Client: The target is a DUF4375 domain-containing protein from Chryseobacterium: MKKLSLLLILLISNMMFSQNIKELRTLLKTGESSEKSAKTLIEKSSTAYRNSKEPVYGGFLAVGKFFMAKHAFNPLKKMSYFNEGKKTMEQALKADPKNLEIRLMRLITQEKAPSILGYNQQIKEDRNFLAKEYKNTNDEDLKLYIKDYLKL

The starting design is a 69-residue minibinder: DPLDYVDMNPKSPVFKGYFKALMKEVFGVEDEDELEDQYQIPLKSDQDSEDDKNFMKMFKKFIRKKLAQ

Predicted starting complex, target first:
């Protein structure tokens, strides 16, 4: 009975993680064009991180902050959001350096950011890592996305 | 220092021109009414904050890049 209850808790936790990731990926698709989506991305990724401490949620949070650097009206807040996004992304990768999804989010961010912002130092590193490691996941959606983005 | 030759008075047309160029090229702002309203925010801020310092650091970096072209 105790071991069966533990198995059920683990299954529910895995289902919550998968559902959280799918929801956050959907918000990534709309966050650049929708301030509401960008704010929702920040709120949900922050909550998911507090509940689980999974570093990948730090990556989604960072992208939400980068989207708010575009959407925020106040120019001072644009710079604050950008600097917070960099810090958040680098903290997430420090905590889980081999995470394919975080590396992909950093790569896309750095390739899209205007060069004057100076966040472009890891493009080659992340491209090389993703090209070598993208098959090392059971997440077929992620694997295909990385393959398509890198044109492999 | 190339900035020695730029009128850094916040009320100057040169300063305003660089500010608008920064907003357009770095942050993608294209609406002129929005640009004008945004320009007023830095000039009216009474709070010296890390946000002010970060913005001015970026703004000076942008101007130097423009002057080097």

Where do they meet?

Consultant: Three binder helices cover a largely helical, mostly hydrophobic site. Helix 2 lies against the target's Phe73, Asn74 and Pro75. Helices 1 and 3 share its Pro75, Met79, Ile116 and Leu117, and helix 3 also reaches its Leu76 and Lys77. All structures and binding changes here are computed by a model, not measured.

Client: What happens with lysine 61 to valine, in helix 3?

Consultant: It is predicted to diminish binding sharply. Lys61 rests on the target's Ile116 and hydrogen-bonds to its backbone, whereas the variant has no reliable placement. Valine may be too short to reach, and its branching suits helices poorly.

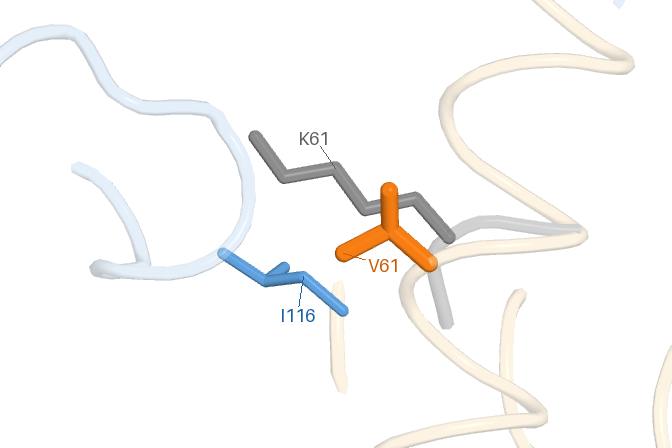
Lysine 61 to valine, with the old side chain gray, the new one orange and target Ile116 blue. Here and below, any dashes link polar atoms that lie close in one sampled model; some don't hold up in repeat predictions, and the text doesn't count them.

Client: And phenylalanine 27 to methionine, in helix 1?

Consultant: Predicted binding diminishes greatly. Phe27 lies against the target's Lys78 and Met79, and with methionine no convincing complex forms. A flexible chain may fill that space less well than a rigid ring.

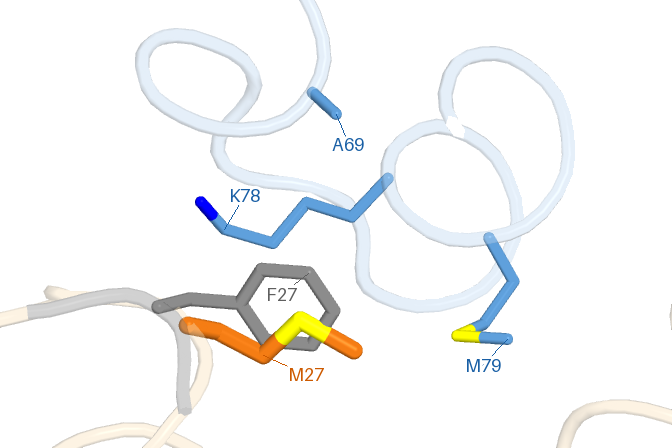
Phenylalanine 27 to methionine, beside target Ala69, Lys78 and Met79.

Client: What about glutamate 25 to tryptophan with phenylalanine 55 to serine?

Consultant: The pair is predicted to diminish binding severely, leaving the pose uncertain. Glu25 only grazes the target's Pro114, while Phe55, in helix 3, covers its Pro75, Leu76 and Met79. Small, polar serine probably cannot supply that cover, though neither replacement is isolated.

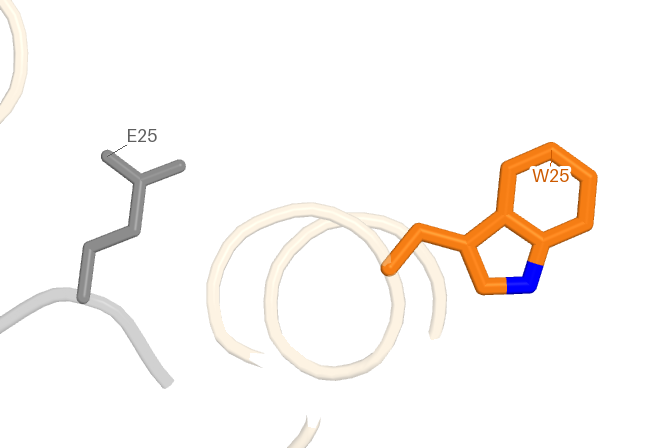
Glutamate 25 to tryptophan, with the variant laid onto the earlier design's pose.

Client: Aspartate 51 to isoleucine with lysine 61 to tyrosine, both in helix 3?

Consultant: Predicted binding is about unchanged, so the start remains the parent sequence. The new residues still touch the target's Leu76 and Ile116, respectively, but the salt bridge to its Lys77 and hydrogen bonds to its Ile116 and Ser115 disappear. Nonpolar packing may compensate, including a new contact between binder Phe27 and target Ala69.

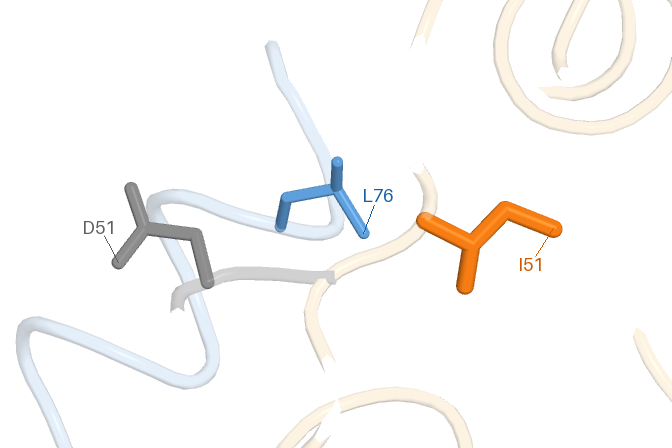
Aspartate 51 to isoleucine near target Leu76, with the old binder laid onto the new pose.

Client: How about asparagine 54 to glutamine with lysine 61 to tryptophan?

Consultant: This step is predicted to diminish binding greatly. Asn54 only brushes the target's Met79 and Asn83. Tryptophan may be too bulky beside target Ile116, but without a dependable structure either replacement could be responsible.

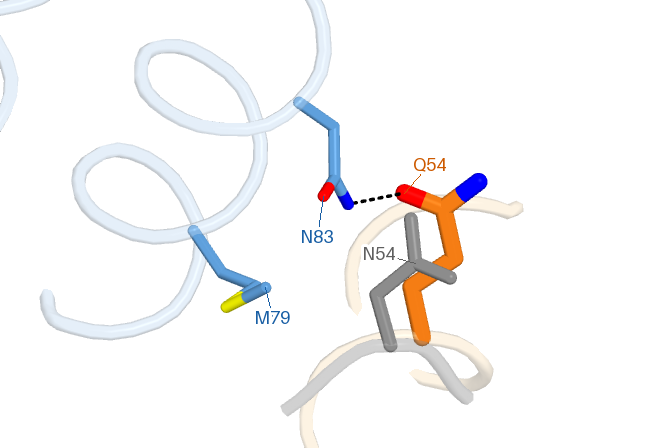
Asparagine 54 to glutamine, beside target Met79 and Asn83.

Client: What does aspartate 52 to tyrosine do, in helix 3?

Consultant: It is predicted to boost binding greatly, and this variant becomes the parent sequence. Aspartate hardly reaches the target's Leu76, whereas tyrosine settles against it. The ring plausibly buries a hydrophobic surface that a short, charged side chain leaves exposed.

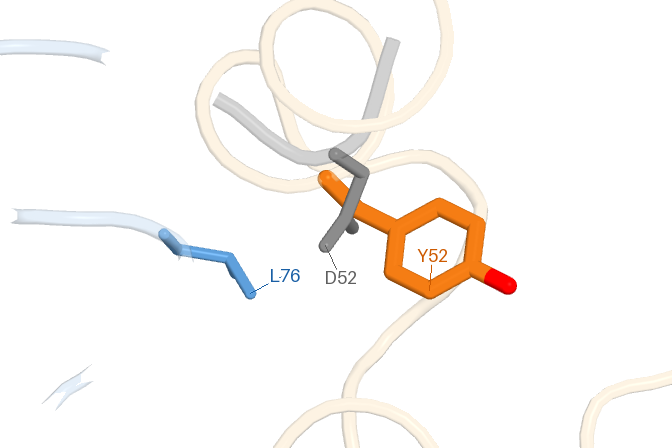
Aspartate 52 to tyrosine, beside target Leu76.

Client: And phenylalanine 19 to histidine with aspartate 37 to alanine?

Consultant: Together they are predicted to boost binding, and both join the parent sequence. Position 19, in helix 1, still meets the target's Pro75, and position 37, in helix 2, its Phe73. Removing a charge beside that ring might help, but the unchanged contacts do not explain the gain.

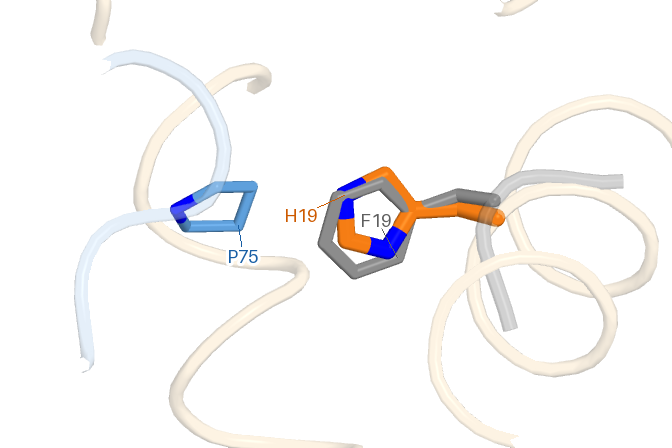
Phenylalanine 19 to histidine, beside target Pro75.

Client: Phenylalanine 27 to isoleucine with lysine 65 to serine?

Consultant: Modelled binding holds about level, and neither is kept. Ile27 retains the target's Lys78 but loses Met79, while Ser65 scarcely reaches its Ile116. Binder Val26 and Phe62 also lose contacts, perhaps offset by a new hydrogen bond from binder Asp51 to target Ser80.

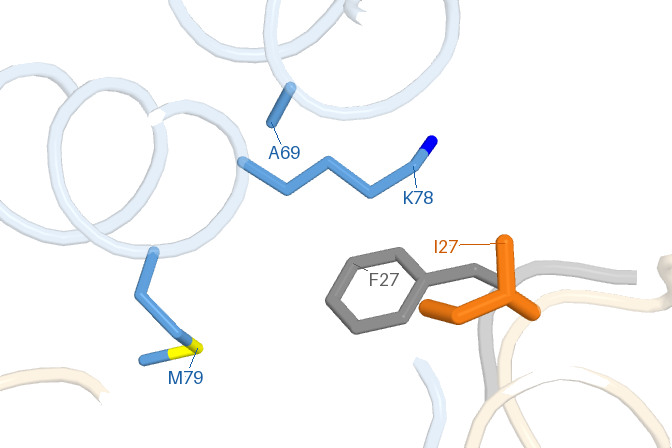
Phenylalanine 27 to isoleucine, beside target Ala69, Lys78 and Met79.

Client: What comes of aspartate 51 to glutamate?

Consultant: It is predicted to leave binding much the same, so the parent sequence stands. There, Asp51 touches only the target's Leu76. The longer glutamate adds a salt bridge with its Lys77, which may earn little because both charges must shed some water.

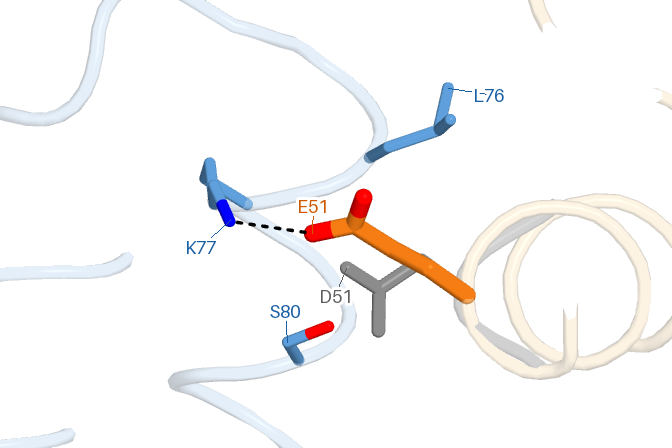
Aspartate 51 to glutamate, beside target Leu76, Lys77 and Ser80.

Client: And phenylalanine 27 to aspartate with aspartate 51 to histidine?

Consultant: That combination is predicted to diminish binding steeply, and no trustworthy pose emerges. Aspartate puts a charge where a ring covers the target's Met79, a likely penalty, although histidine near its Leu76 may contribute.

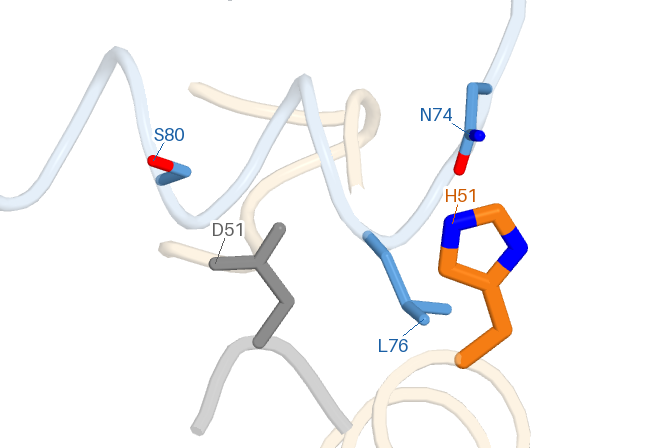
Aspartate 51 to histidine near target Asn74, Leu76 and Ser80, with the variant laid onto the earlier design's pose.

Client: How do glutamate 34 to lysine and tyrosine 52 to arginine fare together?

Consultant: They are predicted to diminish binding. Lys34, in helix 2, keeps the contact with the target's Phe73, but Arg52 only skims its Leu76. Losing the tyrosine's packing is the likelier cause, though the charge reversal at 34 could matter too.

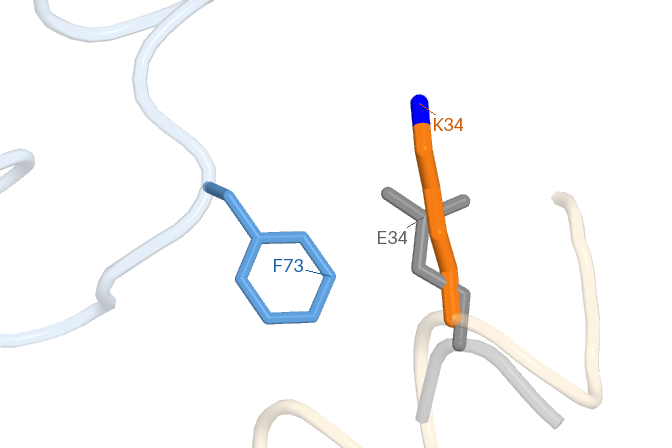
Glutamate 34 to lysine, beside target Phe73.

Client: Glutamine 38 to valine, in helix 2?

Consultant: Predicted binding diminishes. Valine still touches the target's Phe73 and Pro75 but cannot hydrogen-bond to the Phe73 backbone, and binder Glu34 loses its contact with that residue. A branched, nonpolar group may sit awkwardly against this loop.

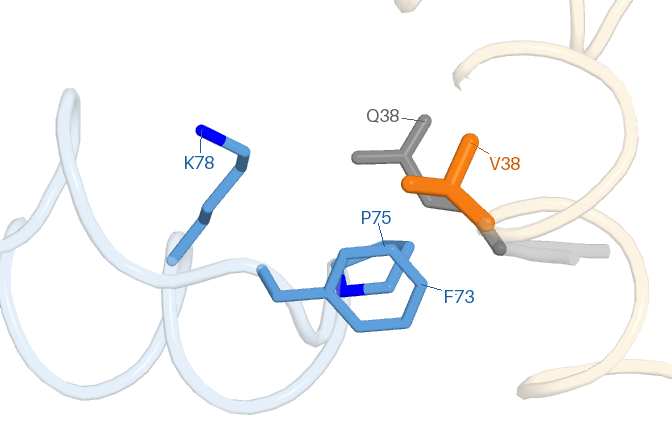
Glutamine 38 to valine, beside target Phe73, Pro75 and Lys78.

Client: What about aspartate 51 to valine?

Consultant: This replacement is predicted to diminish binding greatly. Contact with the target's Leu76 survives, but binder His19 leaves target Pro75, and binder Lys61 loses its hydrogen bond to target Ile116. The binder may shift, though the contacts do not explain why the similar isoleucine is tolerated in an earlier pairing.

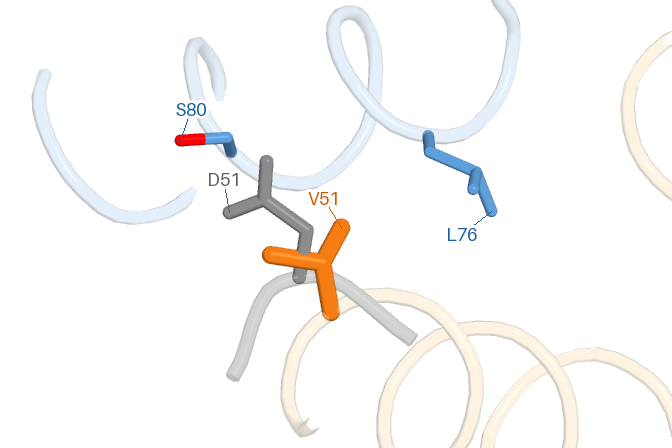
Aspartate 51 to valine, beside target Leu76 and Ser80.

Client: And isoleucine 41 to leucine with phenylalanine 55 to isoleucine?

Consultant: Binding is predicted to diminish sharply, with no credible docking. Ile41, in helix 2, fits against the target's Phe73, Asn74 and Pro75, and binder Phe55 shares that proline. Both replacements remain hydrophobic, suggesting that shape matters at one or both positions.

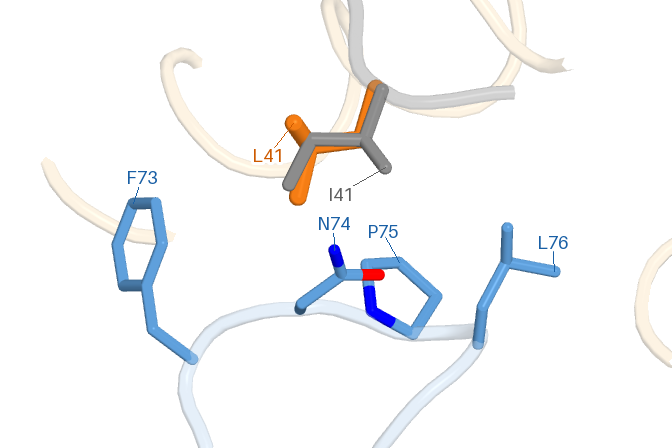
Isoleucine 41 to leucine, beside target Phe73, Asn74, Pro75 and Leu76.

Client: What follows from leucine 22 to phenylalanine with aspartate 51 to glutamate?

Consultant: This step is predicted to boost binding, and both enter the parent sequence. Leu22, in helix 1, has no consistent target contact, while Phe22 lightly touches the target's Met79. Glu51 forms a salt bridge with its Lys77. Since glutamate alone changes little, Phe22 appears to make the difference, by itself or with Glu51, perhaps by firming the binder's core.

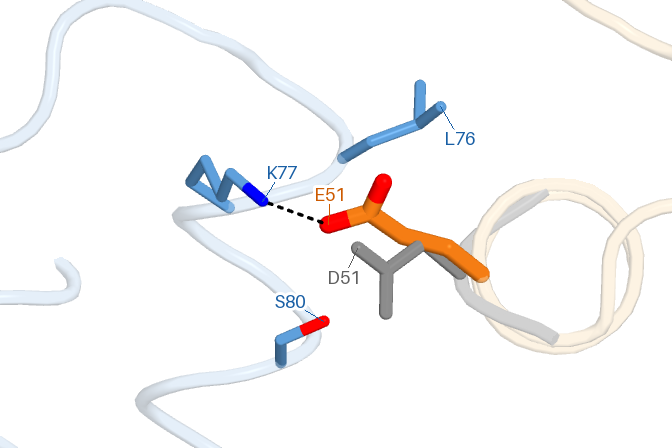
Aspartate 51 to glutamate, beside target Leu76, Lys77 and Ser80.

Client: Serine 45 to methionine with phenylalanine 55 to isoleucine?

Consultant: These are predicted to diminish binding heavily, and the complex becomes uncertain. Ser45, in a loop, only grazes the target's Leu76. Losing the broad Phe55 ring seems the likelier cause, but methionine cannot be excluded.

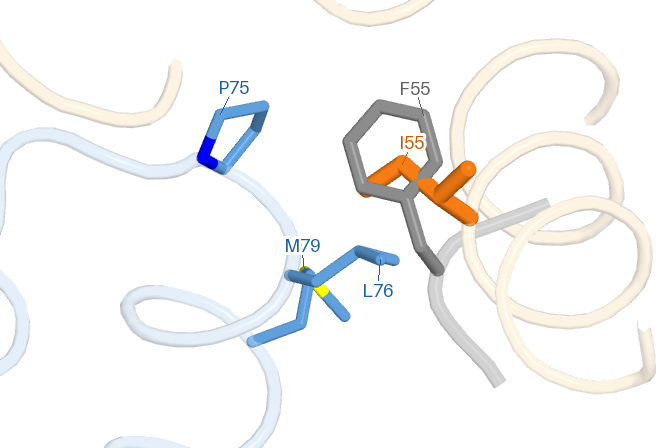
Phenylalanine 55 to isoleucine, beside target Pro75, Leu76 and Met79.

Client: How does glutamine 38 to serine compare?

Consultant: Predicted binding is essentially unchanged, and glutamine stays. Serine loses the backbone hydrogen bond yet still touches the target's Phe73 and Pro75, while binder Ile41 gains contact with target Leu76. That bond therefore looks dispensable, and valine's trouble may be its shape or lack of polarity.

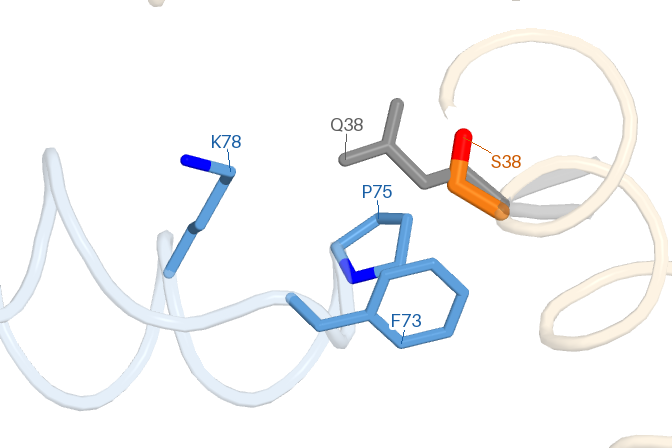
Glutamine 38 to serine, beside target Phe73, Pro75 and Lys78.

Client: And glutamate 51 to glutamine with phenylalanine 55 to isoleucine?

Consultant: The pair is predicted to diminish binding greatly, with no reliable arrangement. Glutamine removes the charge that pairs with the target's Lys77, and isoleucine offers less surface to its Pro75, Leu76 and Met79. Every variant lacking Phe55 fares badly, although each carries a second replacement.

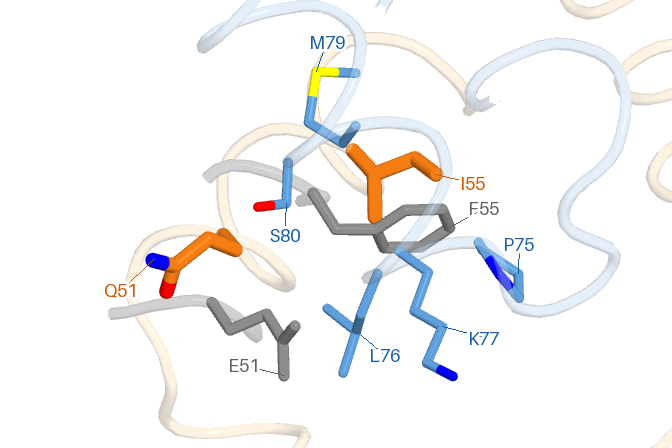
Phenylalanine 55 to isoleucine and glutamate 51 to glutamine, beside target Pro75, Leu76, Lys77, Met79 and Ser80.

Client: Which design ranks highest overall?

Consultant: The one carrying His19, Phe22, Ala37, Glu51 and Tyr52, a set predicted to boost binding greatly over the start: DPLDYVDMNPKSPVFKGYHKAFMKEVFGVEDEDELEAQYQIPLKSDQDSEEYKNFMKMFKKFIRKKLAQ

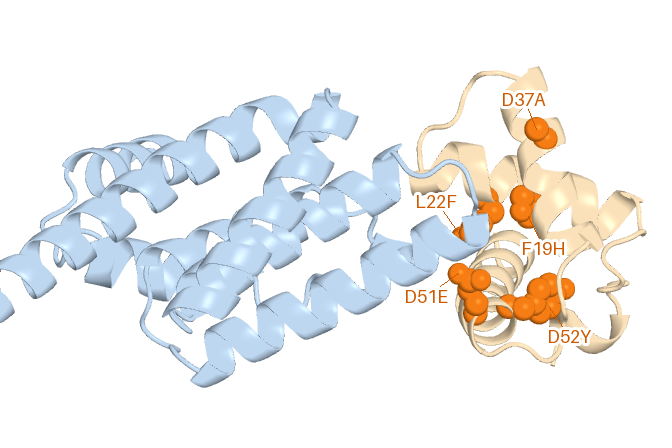
The whole final complex, with the target pale blue, the binder pale orange and side chains that differ from the start as orange spheres.

Client: So what does this target want from a binder?

Consultant: The predictions favor broad, aromatic cover of its hydrophobic patch: Tyr52 on target Leu76, Phe55 across target Pro75, Leu76 and Met79, and Phe27 against target Ala69, Lys78 and Met79, with Phe22 nearby. The binder's His19, Ala37, Ile41 and a polar residue at 38 surround the target's Phe73 and Pro75. Its Val26, Met58 and a long side chain at 61, such as lysine, cover target Ile116. Glutamate suits 51, though its salt bridge alone adds little.

The predictions disfavor valine at binder positions 38, 51 and 61 and methionine at 27. On the weaker evidence of paired replacements, they also discourage aspartate at 27, arginine at 52, tryptophan at 61 and a smaller residue at 55.